Scientist: The target is a DUF721 domain-containing protein from Capnocytophaga.

Target sequence: MSRYNDEISLKEIISELFSQYNLNYGIDKIRTREAWVEIAGTGIVKYTDNVRLQGEKLFITLNNAALKENLSFRKSELAQLINDYLQKEVVKEIIFL

Starting antibody Fv, with heavy (HC) and light (LC) chains each numbered sequentially: VH: QVQLQESGPGLVKPSETLSLTCTVSGFSVSSYFLHWVRQAPGKGLEWLGVIYIDGATDYNTPFTSRLTISVDTSKNQFSLKLSSVTAADTAVYYCARDMLMILEHWGQGTLVTVSS VL: EIVLTQSPDFQSVTPKEKVTITCRASQSVGNNLHWYQQKPDQSPKLLIKHVRTLESGIPSRFSGSGSGTDFTLTINSLEAEDAATYYCQQTYALPLTFGQGTKLEIK

Co-folded model of the target and the binder:
Amino acid sequence: MSRYNDEISLKEIISELFSQYNLNYGIDKIRTREAWVEIAGTGIVKYTDNVRLQGEKLFITLNNAALKENLSFRKSELAQLINDYLQKEVVKEIIFL
Amino acid sequence: QVQLQESGPGLVKPSETLSLTCTVSGFSVSSYFLHWVRQAPGKGLEWLGVIYIDGATDYNTPFTSRLTISVDTSKNQFSLKLSSVTAADTAVYYCARDMLMILEHWGQGTLVTVSS
Amino acid sequence: EIVLTQSPDFQSVTPKEKVTITCRASQSVGNNLHWYQQKPDQSPKLLIKHVRTLESGIPSRFSGSGSGTDFTLTINSLEAEDAATYYCQQTYALPLTFGQGTKLEIK
Repeated sequence: MSRYNDEISLKEIISELFSQYNLNYGIDKIRTREAWVEIAGTGIVKYTDNVRLQGEKLFITLNNAALKENLSFRKSELAQLINDYLQKEVVKEIIFL
Repeated sequence: QVQLQESGPGLVKPSETLSLTCTVSGFSVSSYFLHWVRQAPGKGLEWLGVIYIDGATDYNTPFTSRLTISVDTSKNQFSLKLSSVTAADTAVYYCARDMLMILEHWGQGTLVTVSS
Repeated sequence: EIVLTQSPDFQSVTPKEKVTITCRASQSVGNNLHWYQQKPDQSPKLLIKHVRTLESGIPSRFSGSGSGTDFTLTINSLEAEDAATYYCQQTYALPLTFGQGTKLEIK
């Protein structure tokens, strides 16, 4: 979801970078950002600097070390929740930066 | 082991301030979002508010002018203050720790009665 | 504010029977719908998160289904220990809200 004023802006989504991928992968990138916003909620989203899907890995930059540590113990659960929202197996691994 | 325990006076007079403390163990209050929920006798659950790890708060609409949630990191505690109480504030008060706004760990609850 | 309406308010049930409790949201909450069990004189206990994911330690006779606005908690083959009040809760939007509760009693 392009509700953040960070590196995942709407301009970045529209950019010709997605021209290097098929339409389905570009849609997956957009929908995966939306899934994070829906699953994490406004509280955690407040601490999220960047959400980037690269292949089957979802990179999430968090600006709080305690939150990063706590969520790292729940990576498998979070990946499943995101994939359930997408109704598709898009994310196989979450990496918190 | 994660534990939360509410404490405070069981009886508060009308118009006074209800003050409760949640003492936690097994985690740091500075590392999680923390909630207060109450339940009037024989009634359902009512969410009161949350405090975030940066100290910001969100309160349920009826309570925005009367409720304060705060954290004492040095004692590993967080607290609730509800001002100007009436009999309608009689309830069991619970503290809780969340994950993704889901209340996974609850205290045992403490009954607060508002009576003259 | 999102209102969650549970049905029924109360149900007297026989052990071993299947029990179904519904929760209807006043607007879509996606999959941000969760279920709690509260036994007499106890704190609420998380049963199911995100519609259908059982919390650790919860018996498999409990299941959840639904999406959007209509959700169901099912207890297959009710046990005596399942006598409790059940609440749905949404986390889609603040304020967080609970259903009014469904009390299950054993006949």

All structures and binding outcomes here are computed, not measured.

What does HC D54I do? Asp54 lies against target Tyr47 and hydrogen-bonds to it through both backbone and side chain.

Colleague: It is predicted to impair binding severely, and no reliable complex emerges. Isoleucine's side chain cannot hydrogen-bond, so an important link to Tyr47 is probably lost.

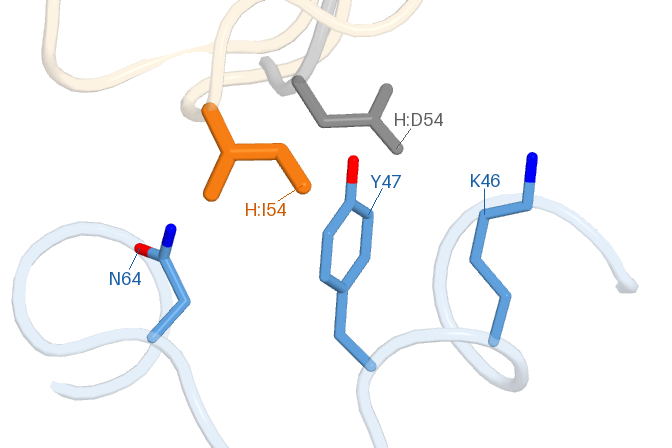
HC D54I, with the old side chain gray, the new one orange, and target Lys46, Tyr47 and Asn64 blue. These views use one predicted model apiece and draw its polar contacts as dashes; some don't hold up in repeat predictions, and the text doesn't count them.

Scientist: Next door, HC Ile53 touches target Tyr47 and Asn64. What about I53F?

Colleague: It is predicted to be tolerated, but the starting design remains the current lead. Phenylalanine reaches target Asn64, Ala66 and Leu67, while HC Asp54 loses its backbone bond to Tyr47. Those changes may cancel.

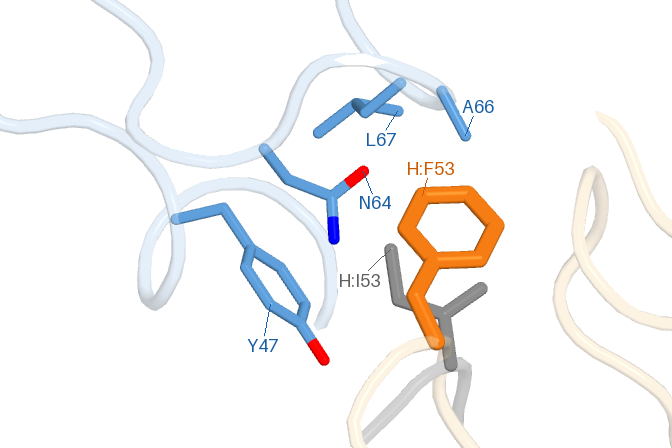
HC I53F beside target Tyr47, Asn64, Ala66 and Leu67.

Scientist: And changing both of those neighbors of Tyr47, with HC I53W + D54V?

Colleague: That is expected to reduce affinity sharply, and the variant cannot be placed reliably. Losing Asp54 again is a plausible cause, though the bulky tryptophan could contribute.

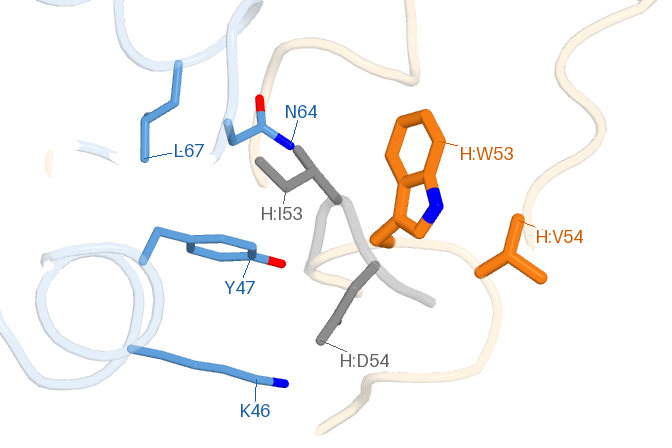
HC I53W + D54V laid onto the earlier pose, near target Tyr47 and Asn64.

Scientist: LC Asn32 only grazes target Glu38. How does N32S fare?

Colleague: It is predicted to improve binding and becomes the current lead. Ser32 hydrogen-bonds to Glu38 through side chain and backbone, and LC Asn31 adds a backbone bond. The shorter side chain probably lets the carboxylate settle against the loop.

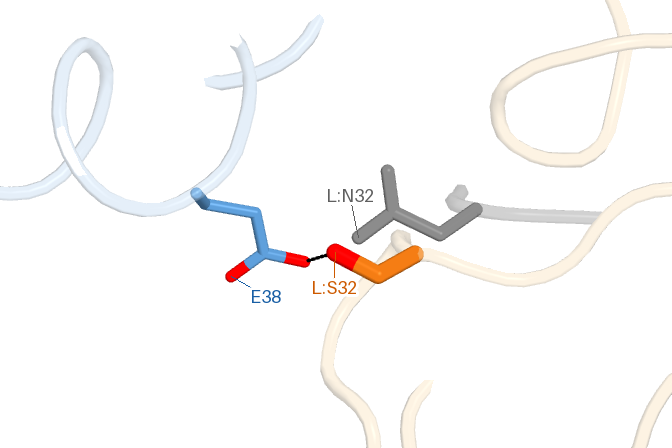
LC N32S beside target Glu38.

Scientist: HC Tyr32 rests against target Asn70. What happens with Y32S?

Colleague: The mutation is predicted to diminish binding. Serine makes no lasting contact, and HC Met99 stops touching target Arg74. The ring seems to supply surface that serine cannot.

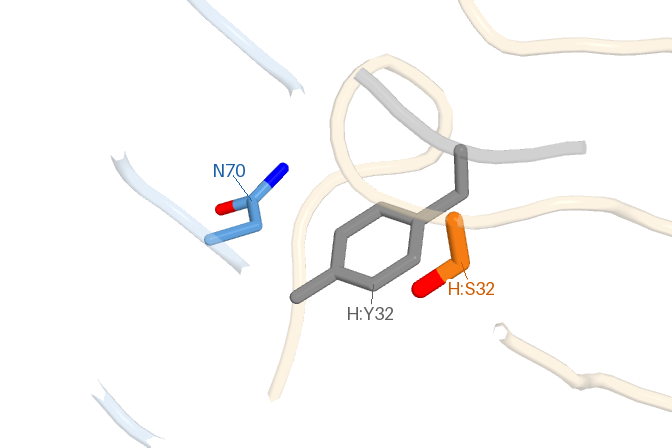
HC Y32S beside target Asn70.

Scientist: Consider HC M101S + LC N31F. Met101 touches target Gly41, and Asn31 has that backbone bond to Glu38.

Colleague: Together they are expected to enhance affinity, and both carry forward. Ser101 only skims target residues 40 to 43. Phe31 keeps the backbone bond and leans on target Glu38 and Tyr85. LC His50 gains a hydrogen bond to target Ile39's backbone, and LC Arg52 gains a salt bridge and a hydrogen bond with target Asp84. The light chain may sit more snugly, but neither mutation can be credited alone.

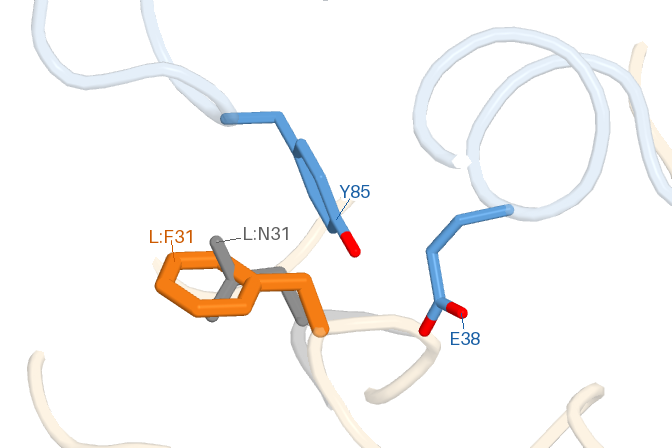
LC N31F beside target Glu38 and Tyr85.

Scientist: LC Gly30 hardly reaches target Glu38. What does G30Y do?

Colleague: It is predicted to be damaging. Tyrosine does lie against Glu38, so the contacts don't explain this. Perhaps the loop needs glycine's flexibility.

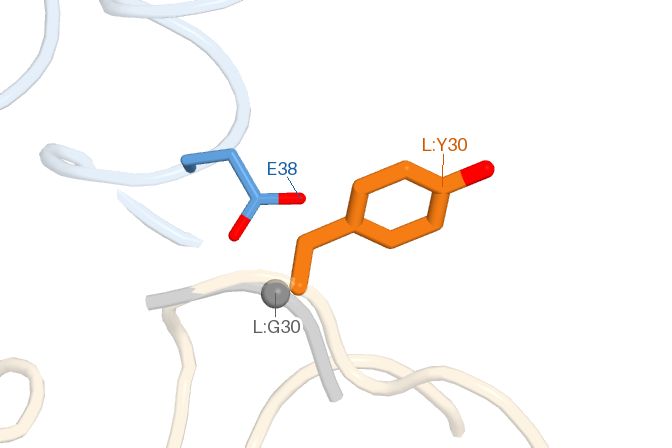
LC G30Y beside target Glu38.

Scientist: How about HC F33H + S101M? Phe33 covers target Gly43, Ile44 and Tyr47, while Ser101 brushes the stretch around Gly41.

Colleague: Predicted binding is about the same, so neither is kept. His33 hydrogen-bonds to Gly43's backbone but leaves Ile44, and Met101 touches Gly43. HC Asp54's backbone bond is among the losses elsewhere, which may offset the gains.

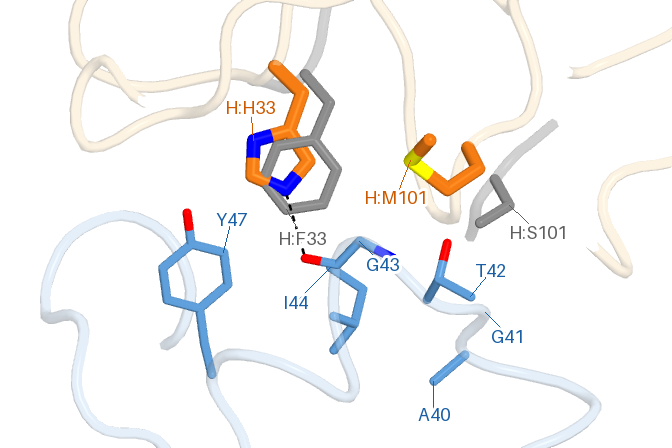
HC F33H + S101M near target Gly41, Gly43, Ile44 and Tyr47.

Scientist: In the framework, LC Lys49 forms a salt bridge with target Glu77. Does K49R matter?

Colleague: It is predicted to be tolerated, and the current lead stands. Arginine keeps the bridge, though it lies near target Arg74's like charge. Either positive side chain appears to serve.

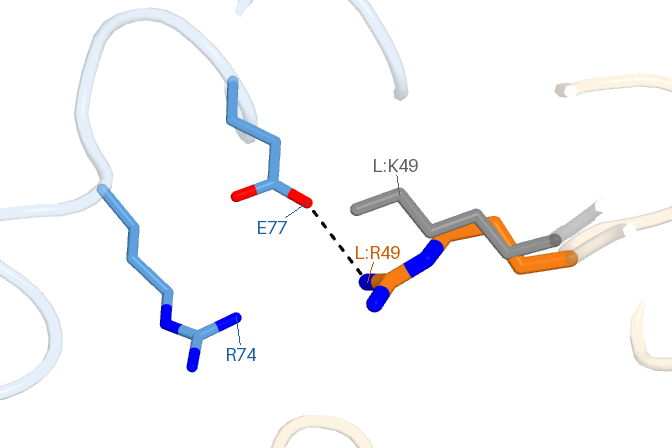
LC K49R beside target Arg74 and Glu77.

Scientist: Returning to HC Ile53, against target Tyr47 and Asn64, what about I53P?

Colleague: It is predicted to impair binding greatly. Proline scarcely meets Asn64, HC Tyr52 leaves target Gly43, and HC Asp54 loses its backbone bond. The tolerated I53F loses that bond too, so poorer packing or a distorted loop is the likelier cause.

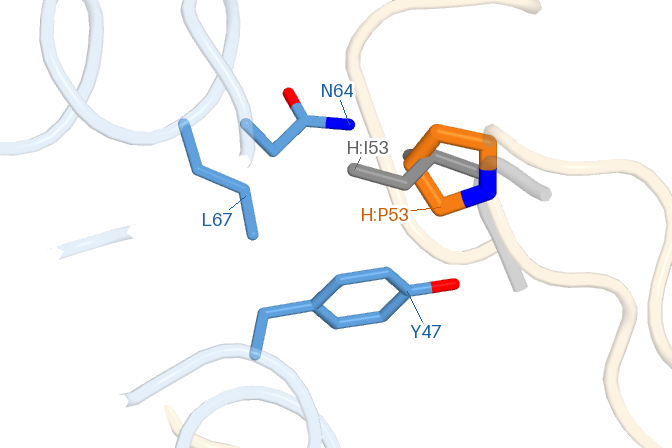
HC I53P beside target Tyr47, Asn64 and Leu67.

Scientist: And HC Y32L, replacing the ring that rests on target Asn70?

Colleague: It is expected to reduce affinity. Leucine makes only glancing contact with Asn70. Taken with the serine variant, this suggests that tyrosine's reach and flat face matter.

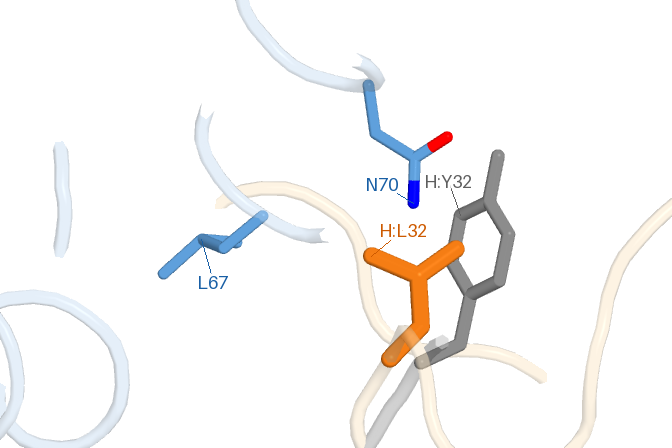
HC Y32L beside target Leu67 and Asn70.

Scientist: What of HC Y52E + S101A? Tyr52 touches target Gly43, and Ser101 lightly meets the same stretch.

Colleague: The pair is predicted to diminish binding. Glu52 forms a salt bridge with target Lys46 and engages Arg3, while Ala101 makes only faint contacts. HC Phe33 loses its contact with target Tyr47, and HC Asp54 loses both hydrogen bonds to it. The new charge pair probably cannot repay that.

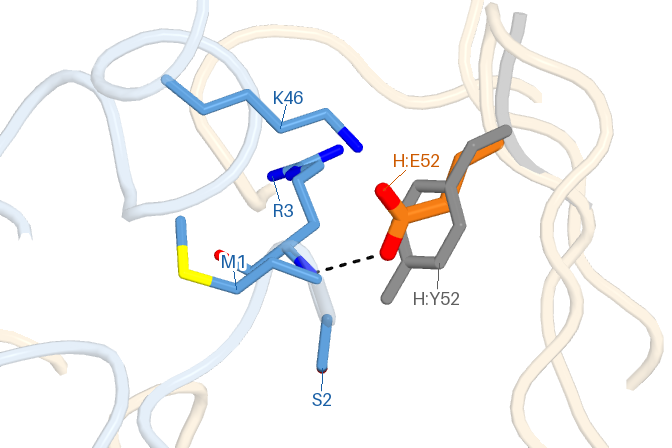
HC Y52E, with the old binder laid onto the new pose, near target Arg3 and Lys46.

Scientist: HC Arg97 sits near another positive charge, target Arg74. What does R97Q change?

Colleague: Expected affinity hardly moves, so arginine stays. Glutamine finds no consistent partner, and the repulsion it removes is presumably minor.

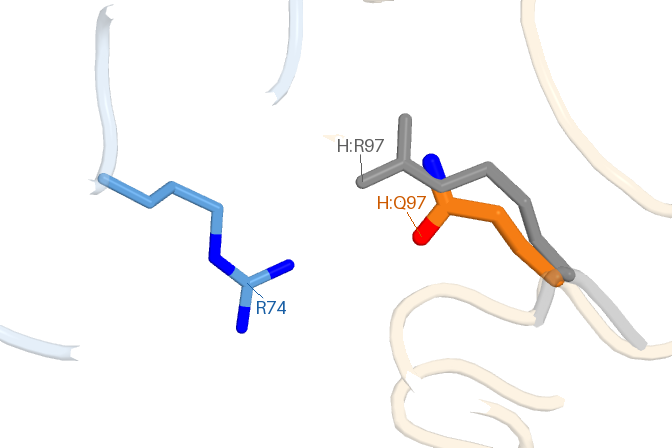
HC R97Q near target Arg74.

Scientist: LC Thr53 touches target Leu81. How does T53F compare?

Colleague: It is predicted to boost binding and joins the current lead. Phenylalanine spans target Gln80 and Leu81, although LC His50 loses its bond to Ile39. Broader nonpolar coverage of this helix likely outweighs that loss.

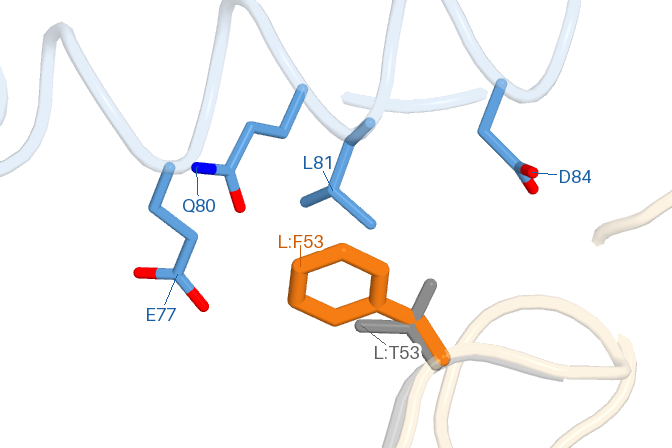
LC T53F beside target Glu77, Gln80, Leu81 and Asp84.

Scientist: LC Phe31 contacts target Glu38 and Tyr85. What about F31Y?

Colleague: It is predicted to be neutral and isn't kept. Tyrosine retains the backbone bond to Glu38 and the Tyr85 contact, but no longer leans on Glu38. Its hydroxyl apparently adds little.

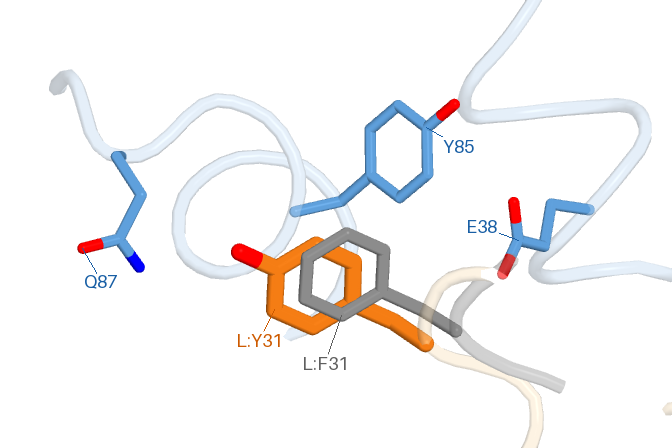
LC F31Y beside target Glu38, Tyr85 and Gln87.

Scientist: And LC F31V, from the same phenylalanine against Glu38 and Tyr85?

Colleague: That is predicted to be advantageous, making a new current lead. Valine keeps both the backbone bond and the packing with Glu38 but gives up Tyr85, so that contact seems dispensable. Elsewhere, HC Ile53 regains target Asn64, and LC Glu55 is no longer close to target Glu77. A compact side chain may let the whole Fv seat better.

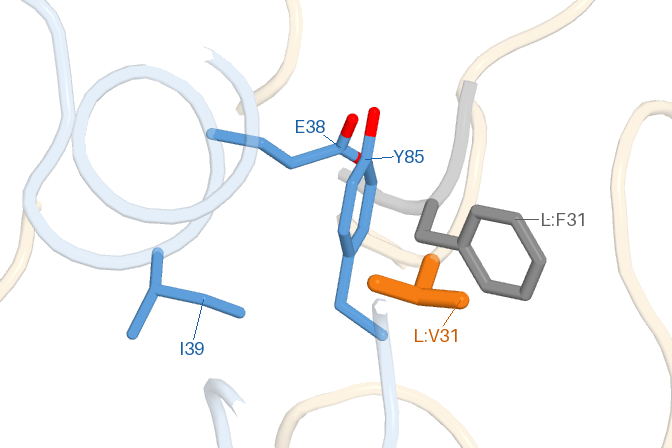
LC F31V beside target Glu38, Ile39 and Tyr85.

Scientist: Which design is best overall?

Colleague: That variant, carrying HC M101S + LC N31V + LC N32S + LC T53F. It is predicted to bind far better than the start, with a confidently modelled interface.

Final sequence: VH: QVQLQESGPGLVKPSETLSLTCTVSGFSVSSYFLHWVRQAPGKGLEWLGVIYIDGATDYNTPFTSRLTISVDTSKNQFSLKLSSVTAADTAVYYCARDMLSILEHWGQGTLVTVSS VL: EIVLTQSPDFQSVTPKEKVTITCRASQSVGVSLHWYQQKPDQSPKLLIKHVRFLESGIPSRFSGSGSGTDFTLTINSLEAEDAATYYCQQTYALPLTFGQGTKLEIK

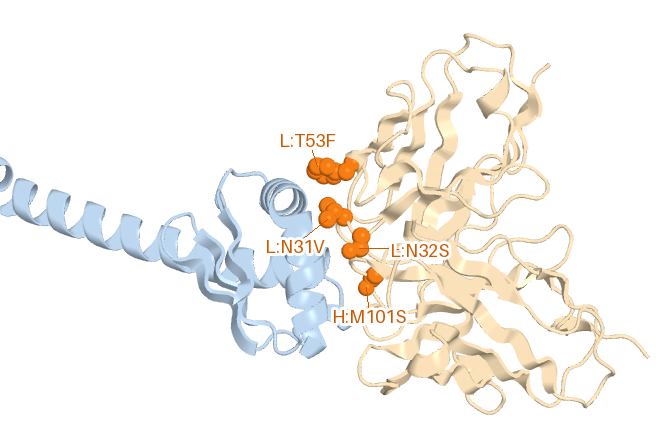
The final complex, with the target pale blue, the binder pale orange and side chains that differ from the start as orange spheres.

Scientist: So what does this target want from a binder?

Colleague: On the heavy chain, the predictions favor keeping Asp54 hydrogen-bonded to target Tyr47, Tyr32 against target Asn70, and rings at 33 and 52 over target Gly43. Position 53 suits a sizeable hydrophobic residue such as isoleucine or phenylalanine. HC Leu100 on target Leu78 and HC Glu104 paired with target Arg74 also contribute contacts, though no variant tests them.

On the light chain, they favor compact Val31 and Ser32 offering hydrogen bonds to target Glu38, and Phe53 covering target Gln80 and Leu81. Positive side chains at LC 49 and 52 meet target Glu77 and Asp84.

They argue against hydrophobic replacements for HC Asp54, proline at HC 53, smaller residues at HC 32, tyrosine at LC 30, and new contacts that cost the hold on target Tyr47.